# Fitting an antibody to a helix-turn-helix surface

The binder, an antibody Fv, covers one face of an HTH domain-containing protein from Perlabentimonas gracilis. That face runs from the first helix, across a second, and through a short turn into a third. All structures and binding outcomes here are computed, with no measured affinities behind them.

Target sequence: MILKVKDQLETLHQQIENASTGTPAQLAQRLGVTARTVRNYISQLVKLGAPVEYSRSSQTYYYKHPVALRFTFEPLNTSAQETNGGGKSLSVSRIGGGV

Starting design: VH: QVQLQQPGTDLVKPGASVKLSCKASGYTFTDHRMHWVKQRPGQGLEWIGNIDPSDDNINQNEKFKNKATLTVDKSSSTAYMHLSSLTSEDSAVYYCAILTPPRDYWGQGTTLTVSS VL: DIVMTQSQKFMSTSVGDRVSVTCKASQNIESHLAWYQQKPGQSPKALIYSASYRHSGVPDRFTGSGSGTDFTLTISDVQSEDLTEYFCEQNYSTVITFGGGTKLEIK

Structure prediction before any mutation:
Amino acid sequence: MILKVKDQLETLHQQIENASTGTPAQLAQRLGVTARTVRNYISQLVKLGAPVEYSRSSQTYYYKHPVALRFTFEPLNTSAQETNGGGKSLSVSRIGGGV
Amino acid sequence: QVQLQQPGTDLVKPGASVKLSCKASGYTFTDHRMHWVKQRPGQGLEWIGNIDPSDDNINQNEKFKNKATLTVDKSSSTAYMHLSSLTSEDSAVYYCAILTPPRDYWGQGTTLTVSS
Amino acid sequence: DIVMTQSQKFMSTSVGDRVSVTCKASQNIESHLAWYQQKPGQSPKALIYSASYRHSGVPDRFTGSGSGTDFTLTISDVQSEDLTEYFCEQNYSTVITFGGGTKLEIK
């Protein structure tokens, strides 16, 4: 289940990145998912901090600024035990910002 | 694992109706649209339509508007396609499918034969 | 409806060759084009989505290209199992349409 969601979120990210999702109905069709699932996926990206917007004039979701979607393993840092960090993470980061 | 189970064959008479089934397992049935595809012997693929199991929303090829009716039974995770007023042109393999990039899942297809 | 045309019904090639299957849309479909493979007696299998992205598990000898109205599936280093039928499909519209298919045969 989690690997299927990962693959679907990566596919959605590609289409948002390209500003080529279409309307929510077209996006559901293109991803082969239900309207509820599209809403859930968009909500998850927003919760991760993705700058997703919808353009009615262009009929597409898009990012307000460039981002990357990353699935990473963060090492369990022996010196960072106070953070409870490590393990698998999912993140969105800004692309092109050097600072 | 995702599986779409279809009966292998069905034999019906001209003028009758048939209800083809596609039983889904291995995923949340209401998360994915179910597609139906027709393929006559030795011919290409023809999309019939799809249904959203969560709200019964249907996108359908206008060619099949008066031929095929798509429904679901959420309690049994089964999609159905009802074909009416059968003729020899309806003799084909009918696939159900989940087309969800970067993955797809297909039933094995039901071979429908319409014969007097 | 958006008509998808595969002008060559049959193409001859040899194992080890590079072959290109073409597909033309009756209108601009941006990059909303998929490619399917179907072997005799089997269900179809998706190869490419969004014109150029491979489905999971598809070998990298399959590449998709094109946008707008003209699309190409290229198979490099053709294998014997690749000598089968290929269909394009558009999902630009909520009404999906397939191309008529192209059968690859041994030369």

Numbering is sequential along each chain. Each trial is compared with the baseline, the best design up to that point.

## Around target Thr34

Q: What follows from changing heavy-chain Asp31 to Tyr and light-chain Tyr53 to Met?

A: Predicted affinity decreases, and the complex cannot be modelled reliably. Asp31 forms a salt bridge with target Arg36 and backbone hydrogen bonds to target Thr34 and Thr37, while Tyr53 rests on target Gln14. Losing the acid or the ring could matter, but this trial cannot separate them.

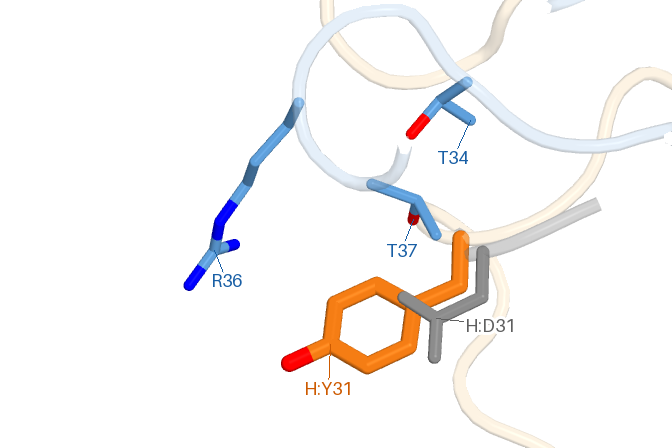
Heavy-chain Asp31 to Tyr beside target Thr34, Arg36 and Thr37, with the old side chain gray, the new one orange and target residues blue. Throughout, dashed lines are the polar contacts of just the one model drawn; the text goes by what most predictions agree on, which may be fewer bonds.

Q: What does heavy-chain Pro53 to Ser do?

A: The variant is a far better predicted binder and becomes the baseline. Both residues only graze target Thr34, so the contacts do not explain the gain.

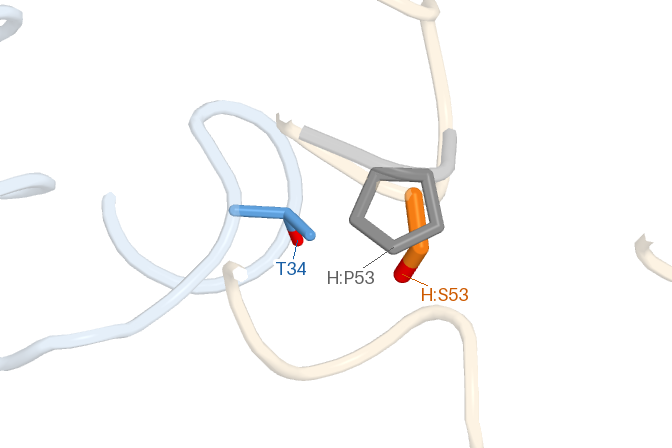
Heavy-chain Pro53 to Ser near target Thr34.

## Target Gln29 and Arg30

Q: How does the design fare with heavy-chain Arg33 to Lys and Asn50 to Ser, plus light-chain Tyr49 to Ser and Asn91 to Arg?

A: It is predicted to bind far worse. Lys33 still holds target Gly32 and Val33, Ser50 keeps a hydrogen bond to target Gln29, and Arg91 adds one to the backbone of target Arg30. However, Ser49 loses a faint contact with the first helix, where heavy-chain Pro101 also loses its bond to target Thr11 and Arg103 its salt bridge to target Asp7. Loosening on that side may outweigh the gains.

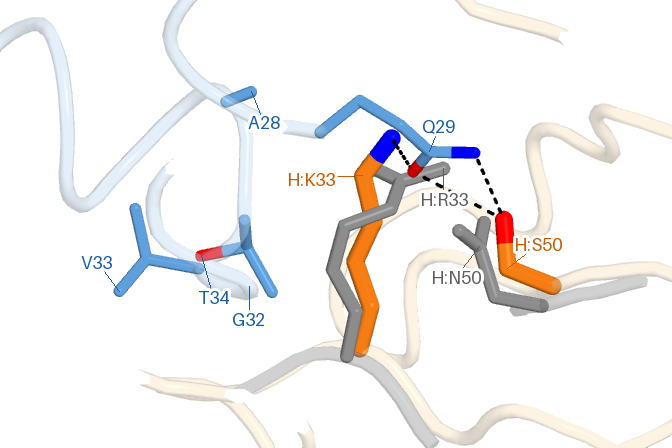
Heavy-chain Arg33 to Lys and Asn50 to Ser with target Ala28, Gln29, Gly32, Val33 and Thr34.

Q: What if heavy-chain Asn59 to Tyr accompanies light-chain Asn91 to Arg?

A: Predicted affinity increases, and both replacements are kept. Tyr59 trades a hydrogen bond to target Gln29 for packing against it, and heavy-chain Arg33 now engages that glutamine too. Arg91 bonds to the backbone of target Gln29 and Arg30, where a helix end offers carbonyl oxygens suited to arginine. Either replacement could supply the gain.

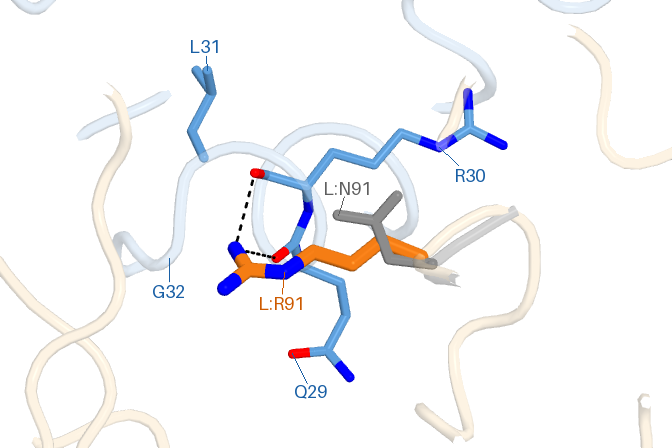
Light-chain Asn91 to Arg with target Gln29, Arg30, Leu31 and Gly32.

Q: What comes of heavy-chain Arg33 to Val, Asn50 to Thr and Leu99 to Phe, with light-chain Thr94 to Gln?

A: The result is a far poorer predicted binder, with no dependable placement on the target. In the baseline, Arg33, Asn50 and Thr94 all hydrogen-bond to target Gln29, and Leu99 brushes target Leu31 and Gly32. Disturbing so much of this cluster plausibly undoes the fit.

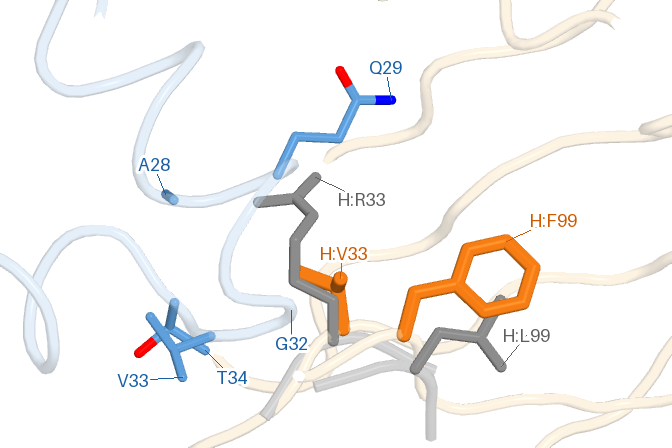
Heavy-chain Arg33 to Val and Leu99 to Phe near target Gln29, Gly32 and Val33.

## The turn and its flanks

Q: What is the effect of heavy-chain His32 to Tyr?

A: It is expected to help, and Tyr32 joins the baseline. Histidine only skims the target's turn, whereas the larger ring packs on target Val33. Neighbouring heavy-chain Asp31 also gains a backbone hydrogen bond to target Thr34, suggesting that the loop sits more snugly.

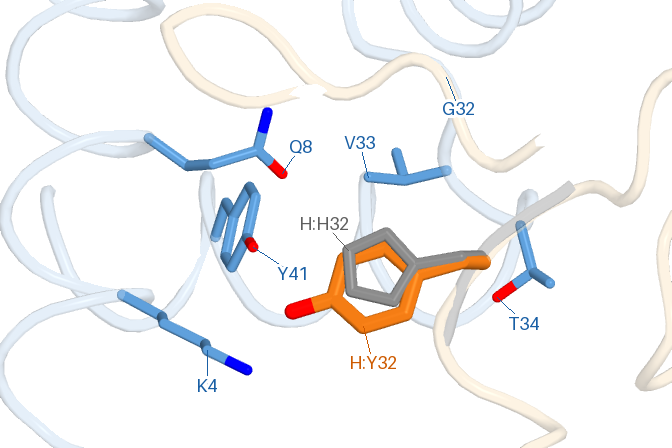
Heavy-chain His32 to Tyr with target Gly32, Val33 and Thr34.

Q: And heavy-chain Asp52 to Leu?

A: This design is predicted to bind far worse, and its position on the target becomes uncertain. Asp52 lies against target Thr34 and hydrogen-bonds to the backbone of target Ala35. An acid suits the exposed amides at the start of a helix, which leucine's side chain cannot satisfy.

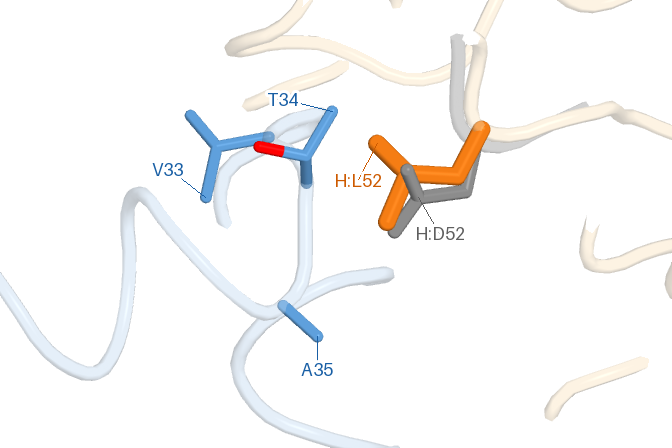
Heavy-chain Asp52 to Leu, laid onto the earlier design's pose, beside target Val33, Thr34 and Ala35.

Q: What happens with heavy-chain Thr100 to Tyr and Pro101 to Ser, plus light-chain Tyr92 to Ser and Thr94 to Asn?

A: Predicted affinity decreases sharply. Tyr100 packs on target Gln8 and Val33 in place of Gly32, but Ser101 gives up proline's packing on target Leu31 and backbone bond to Gln8. Ser92 loses the backbone bond to target Arg30, and Asn94 keeps its bond to target Gln29 without threonine's packing. These scattered losses probably add up.

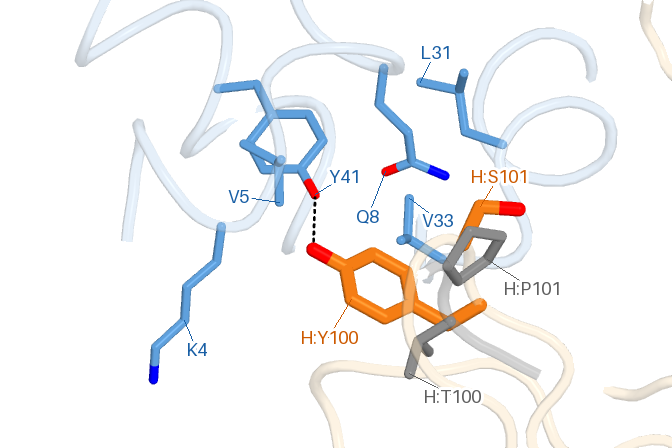
Heavy-chain Thr100 to Tyr and Pro101 to Ser near target Gln8, Leu31 and Val33, with the old binder laid onto the new pose.

Q: How does heavy-chain Tyr32 to Gln compare?

A: The variant is expected to be a weaker binder. Glutamine makes only glancing contact where tyrosine packs on target Val33. Heavy-chain Asp31 loses its added bond to target Thr34, and Pro101 its bond to target Gln8. Since histidine also trails tyrosine, a large ring seems to fill this space best.

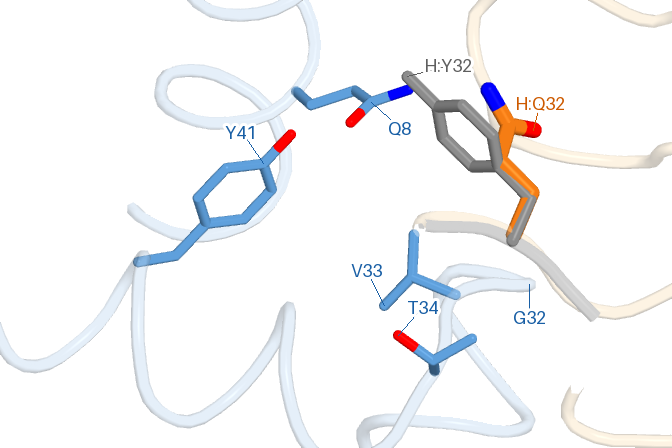
Heavy-chain Tyr32 to Gln with target Gln8, Gly32, Val33 and Thr34.

## Side-chain and backbone contacts across the face

Q: What does light-chain Arg91 to Ser change?

A: Predicted affinity is about the same, and Arg91 stays. Serine drops arginine's side-chain bonds and packing but retains the backbone bond to target Arg30. The long side chain therefore looks dispensable, hinting that heavy-chain Tyr59 contributes more to their joint gain.

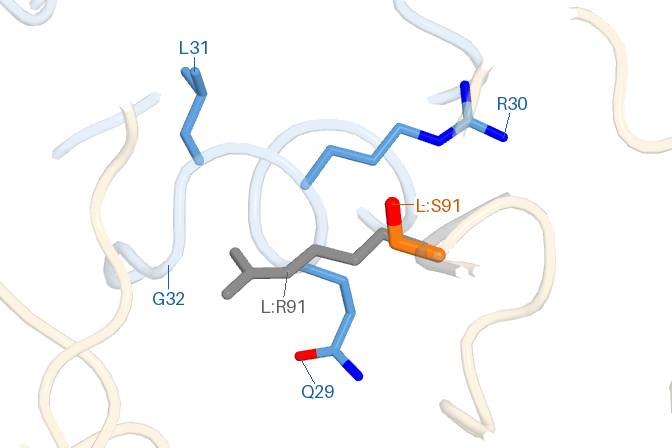
Light-chain Arg91 to Ser with target Gln29, Arg30, Leu31 and Gly32.

Q: What about light-chain Tyr53 to Phe?

A: It is expected to make little difference, so the baseline stands. Either ring packs on target Gln14, and the hydroxyl appears to add little.

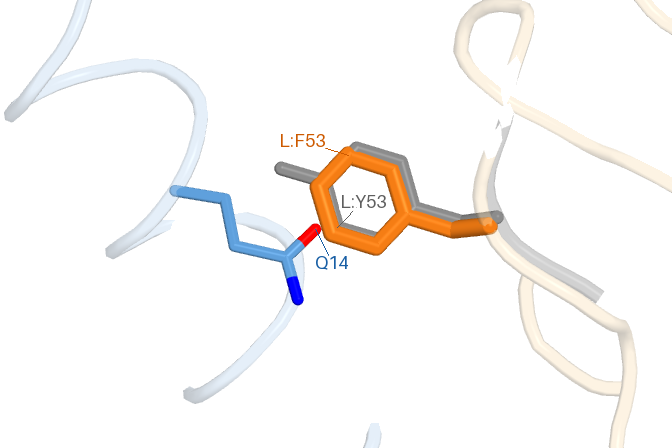
Light-chain Tyr53 to Phe beside target Gln14.

Q: Where do heavy-chain Arg33 to Tyr and Asp52 to Gly lead?

A: Together they are expected to hurt. Tyr33 packs broadly from target Ala28 to Thr34 and keeps the backbone bond to Gly32, but lacks arginine's hydrogen bond to Gln29. Gly52 loses the bond to target Ala35, and heavy-chain Thr30, Asp31 and Ser54 each lose contact of some kind with target Thr34. Broader packing apparently cannot make up for these losses.

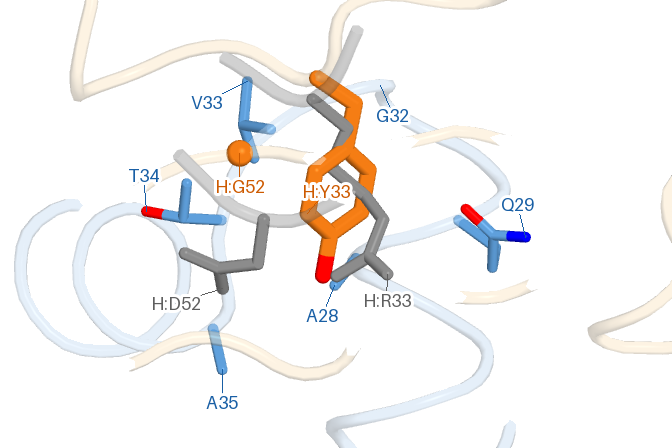
Heavy-chain Arg33 to Tyr and Asp52 to Gly with target Gln29, Gly32, Thr34 and Ala35.

## The first helix and the rim

Q: What results from heavy-chain Ser53 to Pro, Ser54 to Glu and Tyr105 to Ser, with light-chain Ser56 to Arg?

A: The design is predicted to bind better, and all four replacements enter the baseline. Ser56 has no stable target contact, while Arg56 forms salt bridges with target Asp7 and Glu10, despite nearby Lys6. The restored Pro53 now packs on target Thr34, and Glu54 reaches beyond it to target Arg36. Ser105 leaves target Lys4, which heavy-chain Thr100 and Arg103 now contact. Charge matching is a plausible cause, though no replacement is isolated.

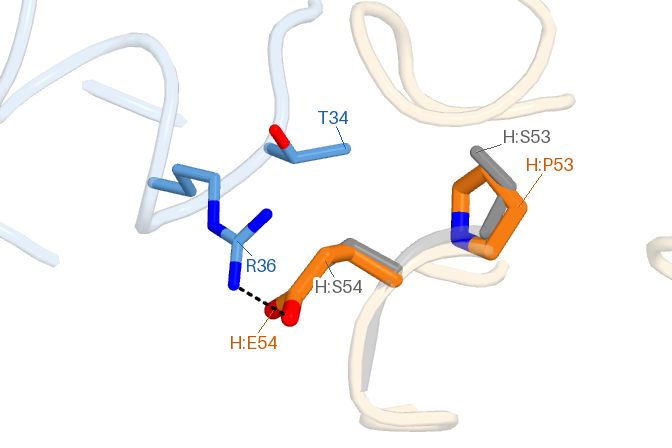
Heavy-chain Ser54 to Glu and Ser53 to Pro beside target Thr34 and Arg36.

Q: How do heavy-chain Pro101 to Arg and light-chain Thr94 to Gly fare?

A: They give a far poorer predicted binder. Arg101 bonds to the backbone of target Arg30 and Leu31, but lacks proline's packing on Leu31 and bond to target Gln8. Gly94 keeps its backbone bond while losing packing on target Gln26 and Gln29. Light-chain His32 also loses its bond to target Ser20. The new hydrogen bonds seem a poor exchange for a close fit.

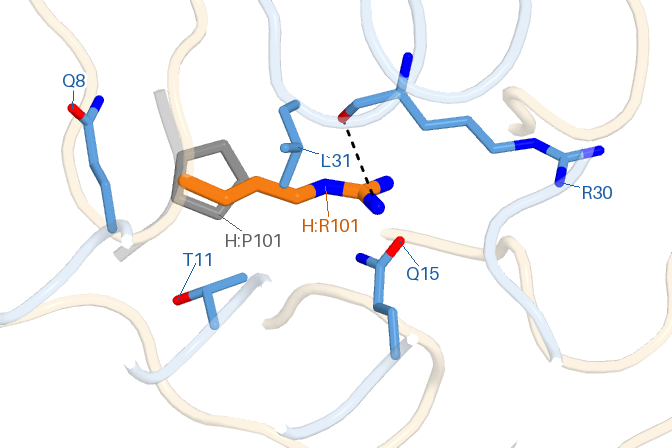
Heavy-chain Pro101 to Arg with target Gln8, Thr11, Arg30 and Leu31.

Q: What follows from light-chain Glu30 to Asp?

A: Predicted binding is essentially unchanged, and Glu30 remains. It hardly reaches target Ser20, so the shorter acid has little contact to lose.

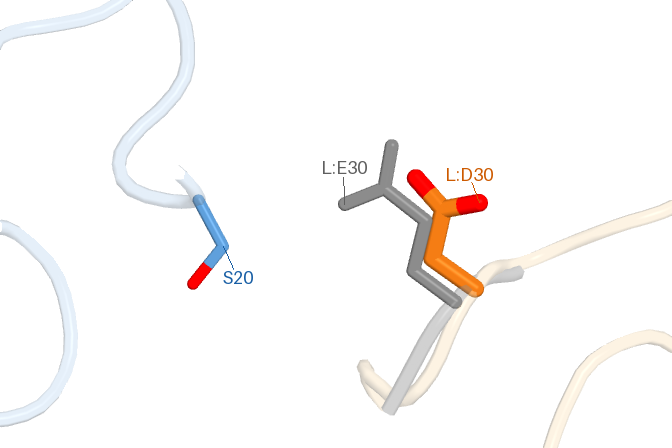
Light-chain Glu30 to Asp near target Ser20.

Q: What is the outcome of heavy-chain Pro102 to Leu with light-chain Arg56 to Tyr, Arg91 to Leu and Thr94 to Arg?

A: This variant is expected to be a much weaker binder, and no trustworthy complex emerges. The replacements remove the proline resting on target Asp7, the salt bridges from Arg56, and the side chains of Arg91 and Thr94 around target Gln29. Their individual effects cannot be told apart.

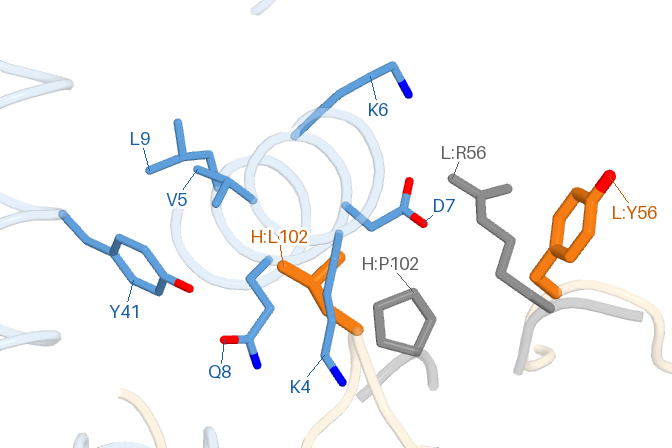
Heavy-chain Pro102 to Leu and light-chain Arg56 to Tyr, laid onto the earlier design's pose, near target Lys4, Lys6, Asp7 and Gln8.

## The whole interface

The best design is predicted to bind far better than the start, with a confidently modelled interface. It carries heavy-chain Tyr32, Glu54, Tyr59 and Ser105, and light-chain Arg56 and Arg91. Heavy-chain position 53 is proline again.

Final design: VH: QVQLQQPGTDLVKPGASVKLSCKASGYTFTDYRMHWVKQRPGQGLEWIGNIDPEDDNIYQNEKFKNKATLTVDKSSSTAYMHLSSLTSEDSAVYYCAILTPPRDSWGQGTTLTVSS VL: DIVMTQSQKFMSTSVGDRVSVTCKASQNIESHLAWYQQKPGQSPKALIYSASYRHRGVPDRFTGSGSGTDFTLTISDVQSEDLTEYFCEQRYSTVITFGGGTKLEIK

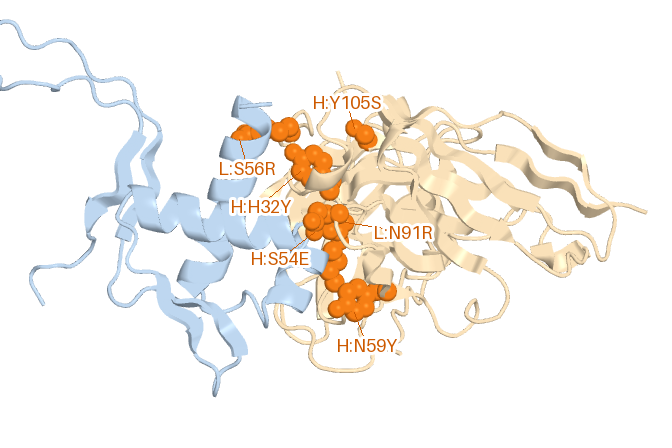
The final complex, with the target pale blue, the binder pale orange and side chains that differ from the start as orange spheres.

At the target's turn, the predictions favor backbone hydrogen bonds from heavy-chain residues 30, 31 and 33, a large ring at heavy-chain 32 against Val33, and Asp at heavy-chain 52 for the Ala35 backbone. These choices at 32 and 52 have direct support from single replacements.

With less certainty, they favor surrounding target Gln29 with heavy-chain Arg33, Asn50 and Tyr59 and light-chain Thr94. They also favor heavy-chain Pro101 against target Leu31, arginines at heavy-chain 103 and light-chain 56 facing the first helix's acidic patch, and an acid near target Arg36. Light-chain 91 tolerates Arg or Ser, 53 Tyr or Phe, and 30 Glu or Asp.

The predictions argue against Leu at heavy-chain 52, Gln at heavy-chain 32, and combinations that disturb the Gln29 cluster or the heavy-chain prolines at 101 and 102.